The target is methylmalonyl-CoA epimerase from a candidate division Zixibacteria bacterium, possibly a single domain of the protein.

Target sequence: MEKTIFVPLGTAPGGPGTYPGLRRGGQKGAIRKEGKLEVSDISHIGIAVEDLERAVGAFSDMLGYPPSLTEEVAEQKVKVAMFAAKDDPDSGHIELLAAADDTSPIKKFIEKRGPGLHHLAILVDDIEKKLSEMKAKGFRLIDETPKIGAGGRKIAFVHPASTGGVLLELQQR

Starting minibinder, 65 residues: RKSAKFYYEQFVKKGEENKVKTEEGLKEVMLELLQYAKDQGDRQGINYVFIFYFIFLNELRKLNQ

Predicted starting complex, target first:
Amino acid sequence: MEKTIFVPLGTAPGGPGTYPGLRRGGQKGAIRKEGKLEVSDISHIGIAVEDLERAVGAFSDMLGYPPSLTEEVAEQKVKVAMFAAKDDPDSGHIELLAAADDTSPIKKFIEKRGPGLHHLAILVDDIEKKLSEMKAKGFRLIDETPKIGAGGRKIAFVHPASTGGVLLELQQR
Amino acid sequence: RKSAKFYYEQFVKKGEENKVKTEEGLKEVMLELLQYAKDQGDRQGINYVFIFYFIFLNELRKLNQ
């Protein structure tokens, strides 16, 4: 997974995210195929917002249900609200992120890029193995070894320079 | 119920029809798919519609830089 993280959404044959027609579409120039990412492996996206309460209200209205979890991650200086569908606890979630204070990296993200897509989280079967494979392929790893994220899951971040400009979170399945 | 792949492919198909070349067009596609998922009672599908909307929106904005 050298770059262009969203190309993998076109997927390789044989997985839940694969579809033969995706290779023949007229969208080759805009979306590149990575070949290994399957769309069912998306744990969540993180969306940076300026005001968590206001965003929770808007998303609750659009999605039709309230957040399943709201918490402050003090070590990251972030407030989060998670929208999880009850049918799948592991994938397809939406995470809203707001700055907990003026020193938050979320505040800096919004100042530089505006509110919007902050990161993409992907479930992997063996995070240590995946990190080793990505390091061998020249990916810039923010976390070379896993750490504990929300919900007690092993996670690791991959630098956006290696992923087509999107911060990638790997999450142990 | 529909899979994540189903919703992803709907955005791709609409892109082949030139409906996702602008932010306005992409939002229209998202709203159509959102209504479809809501009509099916497909809560997970609602989430996938938004997930792919934000992914495609991010790519569209990169092309406009």

The site on the target is largely hydrophobic, combining helix residues (Val39, Phe59, Met62, Leu63) and strand residues (Ile45, Ile47, Ile94, Leu117) with loops around Tyr65, Gly92 and Gly164. The binder meets it mainly through helix 3. All structures and outcomes here are computational predictions, not measurements. Each variant is compared with the parent sequence, meaning the best design so far.

## Variant 1

The V12I/F54K variant is predicted to bind far more weakly than the parent sequence, and cannot be placed reliably. Binder Phe54 normally rests against target Ile45, Ile47 and Phe59. Burying a charge there is the likely problem, although V12I is not tested separately.

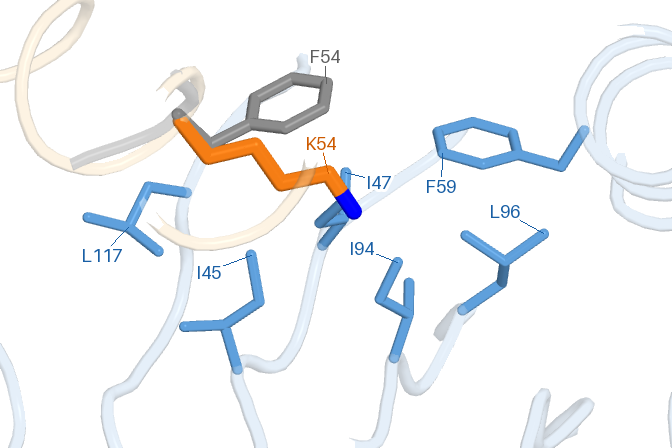
F54K overlaid on the parent pose near target Ile45, Ile47 and Phe59, with the old side chain gray, the new one orange and target residues blue. Each close-up shows one of several predicted models, with close polar atoms joined by dashes; the description keeps to bonds found in a majority of the models.

## Variant 2

Modeled here is V12I/L34E/F54I, which appears to leave binding about the same. Binder Ile54 keeps target Ile45 but trades Ile47 and Phe59 for Leu117, while binder position 34 still only grazes target Met62. The pose shifts and binder Ile12 and nearby residues reach target Phe6, perhaps offsetting the lost ring.

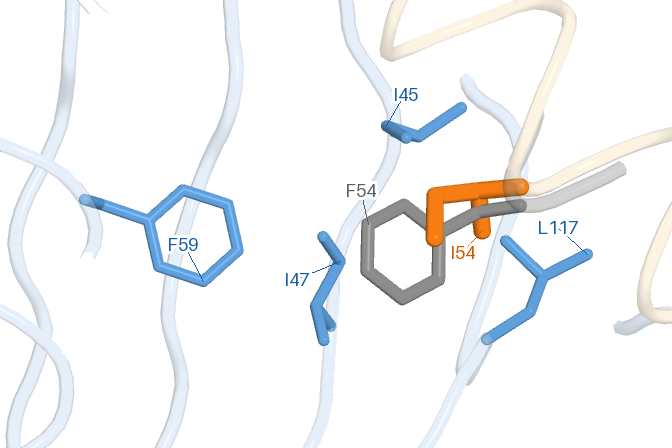
F54I beside target Ile45, Ile47, Phe59 and Leu117.

## Variant 3

Predicted binding for K38I is worse than for the parent sequence. Binder Lys38, in helix 2, donates a hydrogen bond to the backbone of target Met62, which an isoleucine side chain cannot do. The binder moves and loses contacts along helix 3, suggesting that the lysine helps position it.

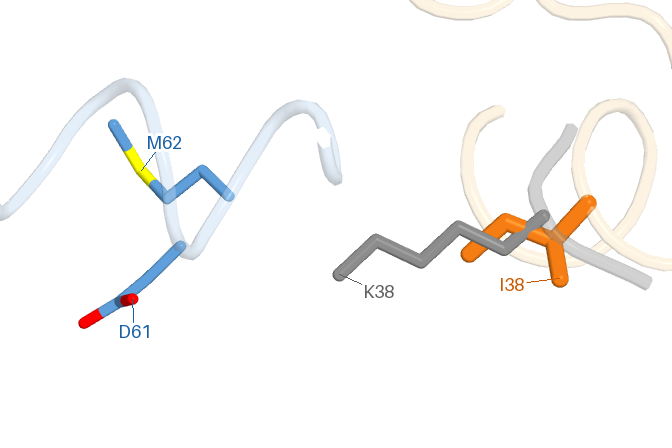
K38I beside target Asp61 and Met62.

## Variant 4

The I46F/F52Q variant loses much of its predicted binding strength and has no dependable pose. In the parent sequence, binder Ile46 touches target Leu63, and binder Phe52 covers target Val39 and Ile42. Crowding at the first patch or polarity at the second could be responsible.

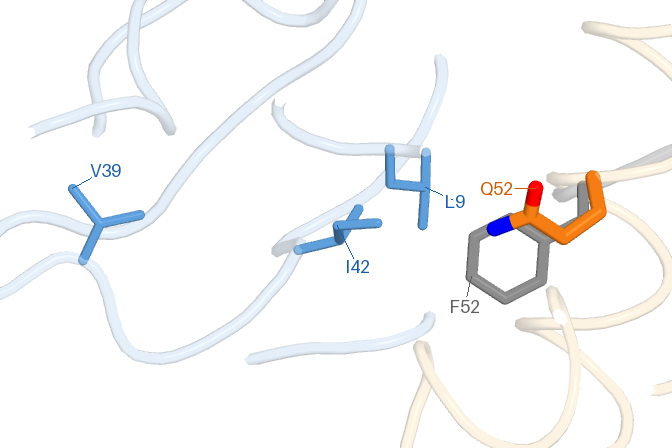
F52Q near target Leu9, Val39 and Ile42.

## Variant 5

When N58H/E59L is modeled, it appears to enhance binding. Binder His58 keeps the asparagine's contact with target Leu117, adds target Val166, and takes over from binder Lys62 in hydrogen bonding to the target Gly164 backbone. A ring that both packs and bonds plausibly suits this spot, though E59L, which gives up target Phe6, may also contribute. Both mutations carry forward.

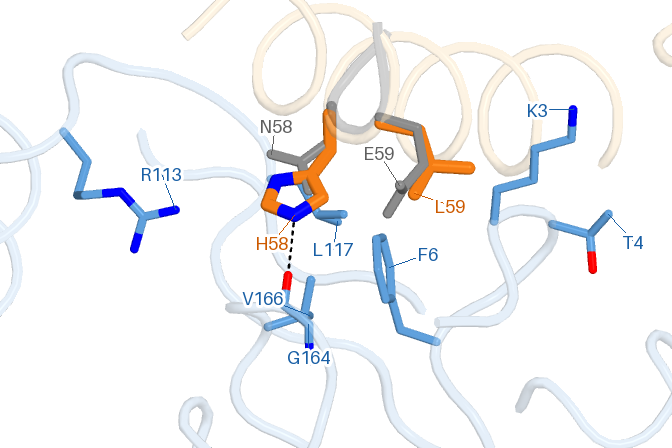
N58H/E59L with target Phe6, Leu117, Gly164 and Val166.

## Variant 6

Expected binding for Y8W is better than for the parent sequence. In binder helix 1, the larger ring keeps target Val39 and reaches Leu9. Binder Val12, Glu16 and Val20 also settle against target Phe6, so broader packing probably outweighs the contact lost between binder Ile55 and target Ile45. Y8W carries forward.

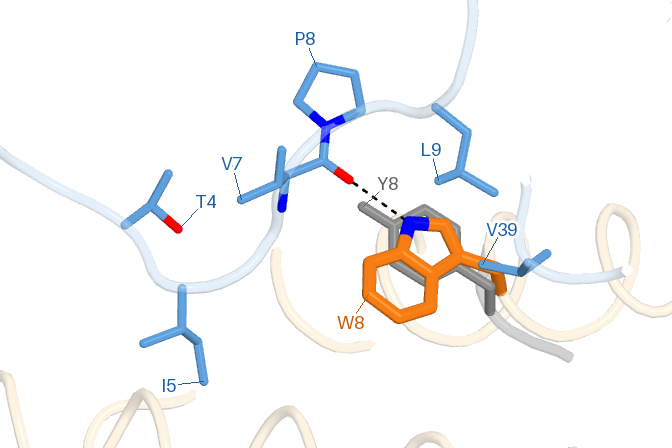
Y8W with target Pro8, Leu9 and Val39.

## Variant 7

The modeled interaction of L59E/L63A loses strength against the parent sequence. These positions at the end of helix 3 leave target Ile5 and Lys3 for Pro8, Leu9 and Pro13. Binder Glu59 gains a hydrogen bond to the target backbone, apparently too little to repay packing lost elsewhere on target Leu9 and Phe6.

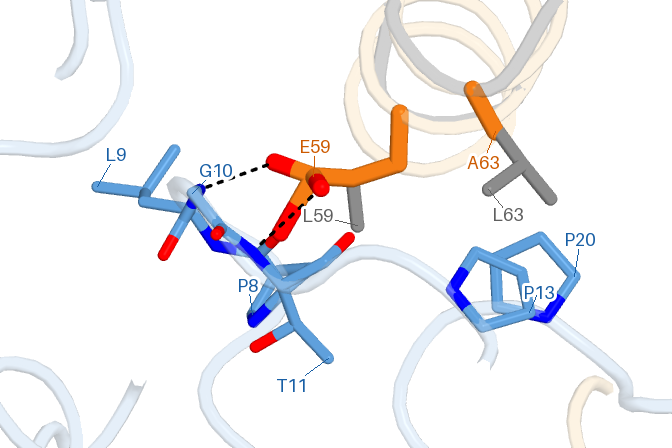
L59E/L63A near target Pro8, Leu9 and Pro13, with the old binder overlaid on the new pose.

## Variant 8

Modeling Y48L/L59F/L60E suggests that it impairs binding. Binder Leu48 loses the tyrosine's contact with target Gly92, and binder Glu60 loses the leucine's contact with target Ile5. In the shifted pose, binder Phe59 finds target Phe6, Tyr19 and Pro20, but helix 1 sheds contacts. The losses seem to dominate.

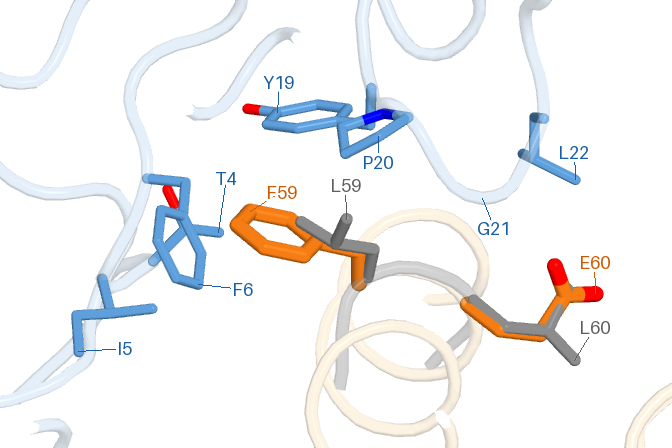
L59F/L60E near target Ile5, Phe6, Tyr19 and Pro20, with the old binder overlaid on the new pose.

## Variant 9

Computed binding for K5Y/F56W is far worse than for the parent sequence. Binder Tyr5 meets target Ala12, and binder position 56 leaves target Ile5 and Phe6 for Pro20. The bulky rings may displace the binder, since helix 1 loses packing on target Ser40, Leu9 and Phe6.

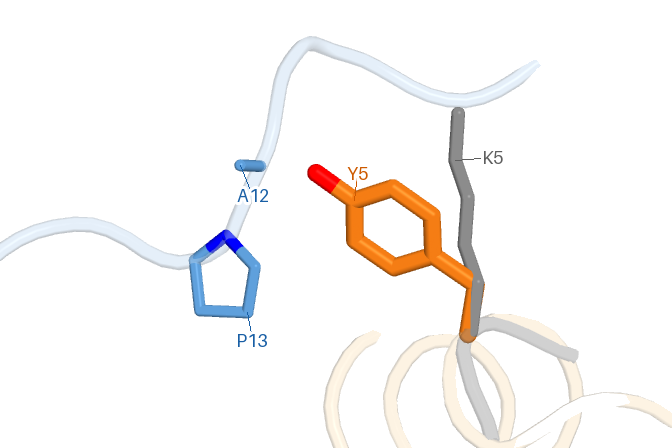
K5Y near target Ala12 and Pro13, with the old binder overlaid on the new pose.

## Variant 10

The N47Q variant makes a weaker predicted interaction than the parent sequence. Binder Asn47 hydrogen bonds to target Tyr65 and the backbones of Phe83 and Gly92. Glutamine keeps the first two bonds and touches target Ala85, but loses Gly92 and packing on Ile94. The longer amide seems to fit less well.

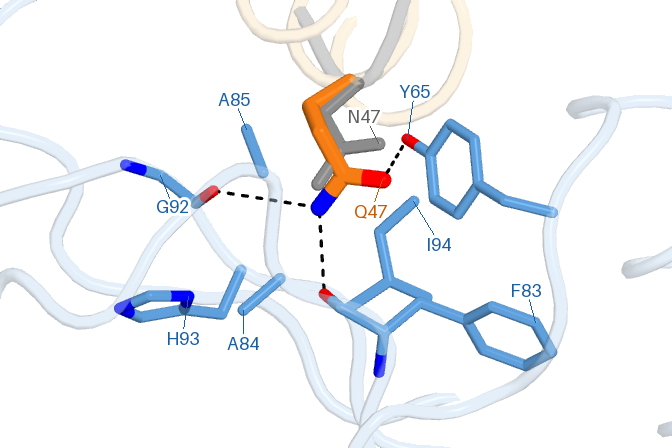
N47Q among target Tyr65, Phe83, Ala85, Gly92 and Ile94.

## Variant 11

Modeled in this case is N47I/H58I/K62N, which appears to impair binding severely. Binder Ile47 exchanges hydrogen bonds for packing on target Leu63, His93 and Ile94. Binder Ile58 still packs but loses the bond to target Gly164, which binder Asn62 picks up. The pose shifts and helix 1 loses contacts, and no single mutation can be blamed.

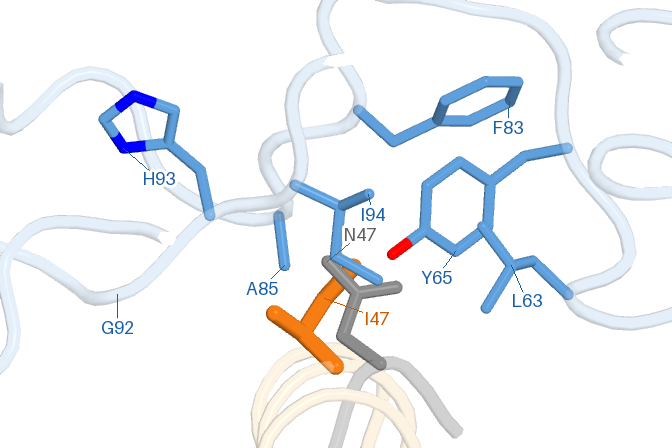
N47I among target Leu63, Tyr65, His93 and Ile94.

## Variant 12

Predicted binding for E16D/F52L is much worse than for the parent sequence. The shorter binder Asp16 no longer reaches target Phe6, neighboring contacts there disappear, and binder Lys21 loses its salt bridge to target Glu2. Binder Leu52 retains target Val39, but binder Asp42 now approaches target Asp87, which may add repulsion.

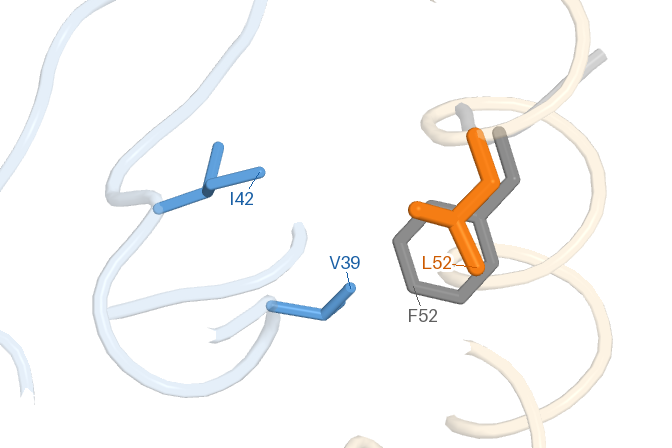
F52L beside target Val39 and Ile42.

## Variant 13

The computed interaction of V20H/I55K/K62P weakens greatly, and its placement is uncertain. Binder Lys55 would bring a charge near target Ile42, Leu117 and Leu120, binder Pro62 could distort helix 3, and binder His20 replaces a nonpolar contact with target Phe6. Any of these could matter.

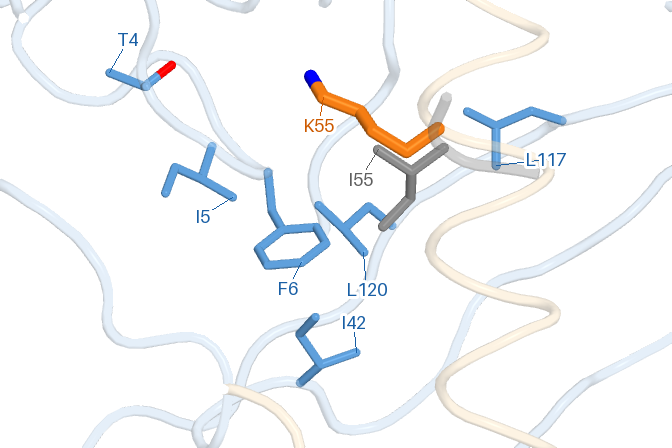
I55K near target Ile42, Leu117 and Leu120.

## Variant 14

In the model, W8Y/G15M/I46V appears to enhance binding. Binder Tyr8 keeps only target Val39, binder Met15 has no stable partner, and binder Val46 stays on target Leu63. Binder Arg43 gains target Ala85, while several contacts with target Phe6 vanish. These contacts do not explain the gain. All three mutations carry forward, undoing Y8W.

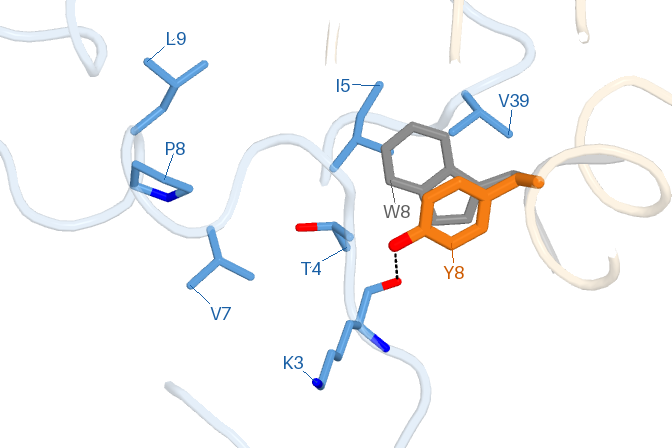
W8Y with target Pro8, Leu9 and Val39.

## Variant 15

Expected binding for L34F/Q44F/F54I is far below that of the parent sequence. Binder Phe34 adds target Leu63 as binder Lys38 and Phe50 lose it, and binder position 44 moves from target Ala85 to Asp88. Binder Ile54 again gives up target Ile47 and Phe59. Since variant 2 tolerates F54I, its partners or the changed background probably matter.

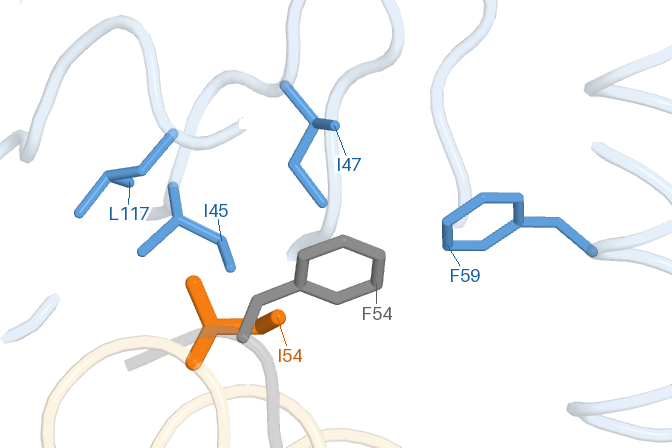
F54I beside target Ile45, Ile47, Phe59 and Leu117.

## Variant 16

The K38T/F52P variant is predicted to bind much more weakly, with no convincing bound arrangement. Threonine is probably too short to reproduce the bond from binder Lys38 to target Met62. Proline removes a ring from target Val39 and likely disrupts the middle of helix 3.

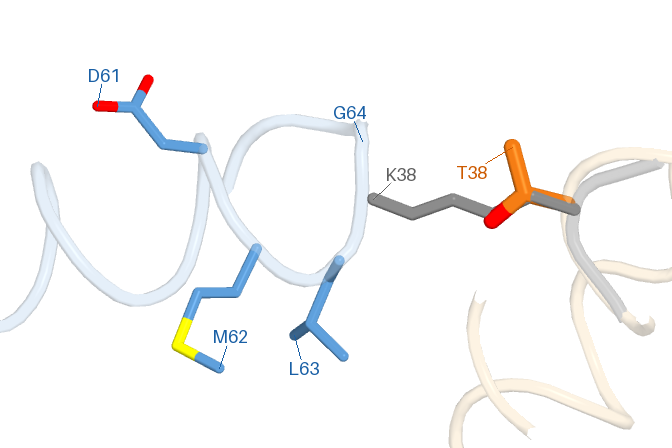
K38T overlaid on the parent pose near target Asp61, Met62 and Leu63.

## Variant 17

Modeling Y8R/F54Y/F56A points to sharply impaired binding. Binder Arg8 touches target Ile31 and Val39, and binder Ala56 only brushes target Gln27. Binder Tyr54 keeps the phenylalanine's partners, but its hydroxyl may suit that nonpolar patch poorly. The pose shifts and binder Ile51 loses target Ile94, though the cause remains uncertain.

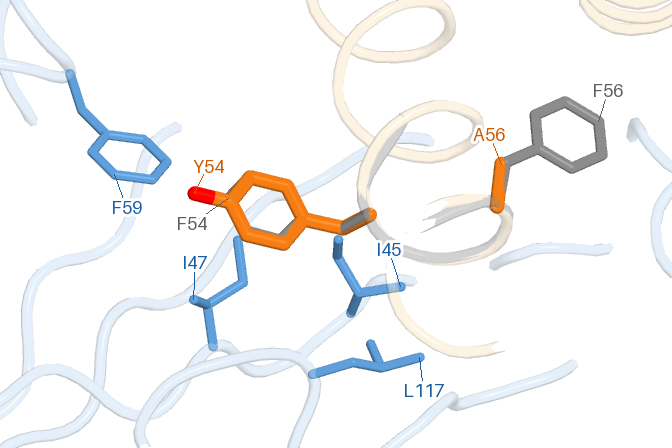
F54Y/F56A with target Ile45, Ile47 and Phe59, the old binder overlaid on the new pose.

## Variant 18

Computed binding for Y8F/N47I/F50L is better than for the parent sequence. Binder Phe8 and Leu50 keep their predecessors' partners, while binder Ile47 replaces hydrogen bonds with packing on target Tyr65, Ala84, Ala85, His93 and Ile94. The pose shifts, and binder Lys38 and Arg43 gain hydrogen bonds to target Asp61 and Tyr65, respectively. N47I also occurs in variant 11, so context seems to matter, perhaps through the smaller binder neighbors Val46 and Leu50 or the retained His58. All three mutations carry forward.

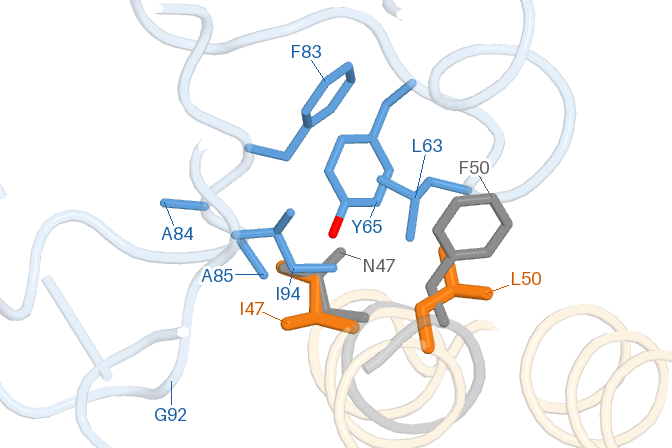
N47I/F50L among target Leu63, Tyr65, Ala84, Ala85 and Ile94.

## Variant 19

The F8L/E16P/L50Y variant loses a great deal of predicted strength. Binder Leu8 and Tyr50 keep the same partners, but the pose moves, binder Lys38 loses target Asp61, and helix 3 leaves target Leu22. A proline in helix 1 or a hydroxyl among hydrophobic side chains may be the cause.

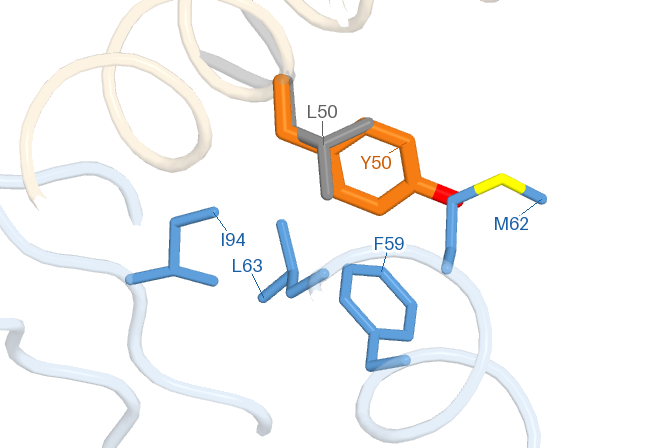
L50Y among target Phe59, Met62, Leu63 and Ile94.

## What the target wants

The best design is variant 18, predicted to bind far better than the start. It carries Y8F/G15M/I46V/N47I/F50L/N58H/E59L.

Final sequence: RKSAKFYFEQFVKKMEENKVKTEEGLKEVMLELLQYAKDQGDRQGVIYVLIFYFIFLHLLRKLNQ

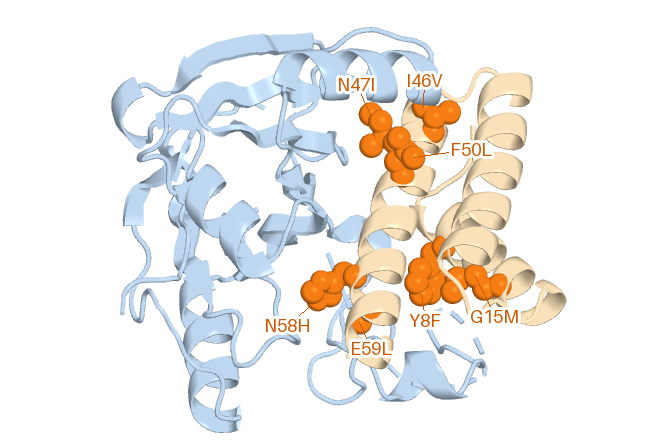
The final complex, with the target pale blue, the binder pale orange and side chains that differ from the start as orange spheres.

The predictions favor a continuous hydrophobic face on binder helix 3. Its aliphatic Val46, Ile47, Leu50 and Ile51 cover the region around target Leu63, Tyr65 and Ile94, and binder Phe54 sets a nonpolar ring against target Ile45, Ile47 and Phe59. Aromatic residues at binder positions 8 and 52 cover target Val39, while binder Met15, Phe56 and Leu59 gather on target Leu22.

They also favor side chains that reach the target backbone with hydrogen bonds: binder Lys38 to target Asp61 and Met62, and binder His58 to target Gly164.

Isoleucine at binder position 38 and glutamine at 47 are each disfavored alone. With less certainty, because the mutations come in groups, the predictions also argue against charged or polar groups at binder positions 50, 52, 54 and 55, bulkier rings at 5, 46 and 56, and proline within the helices.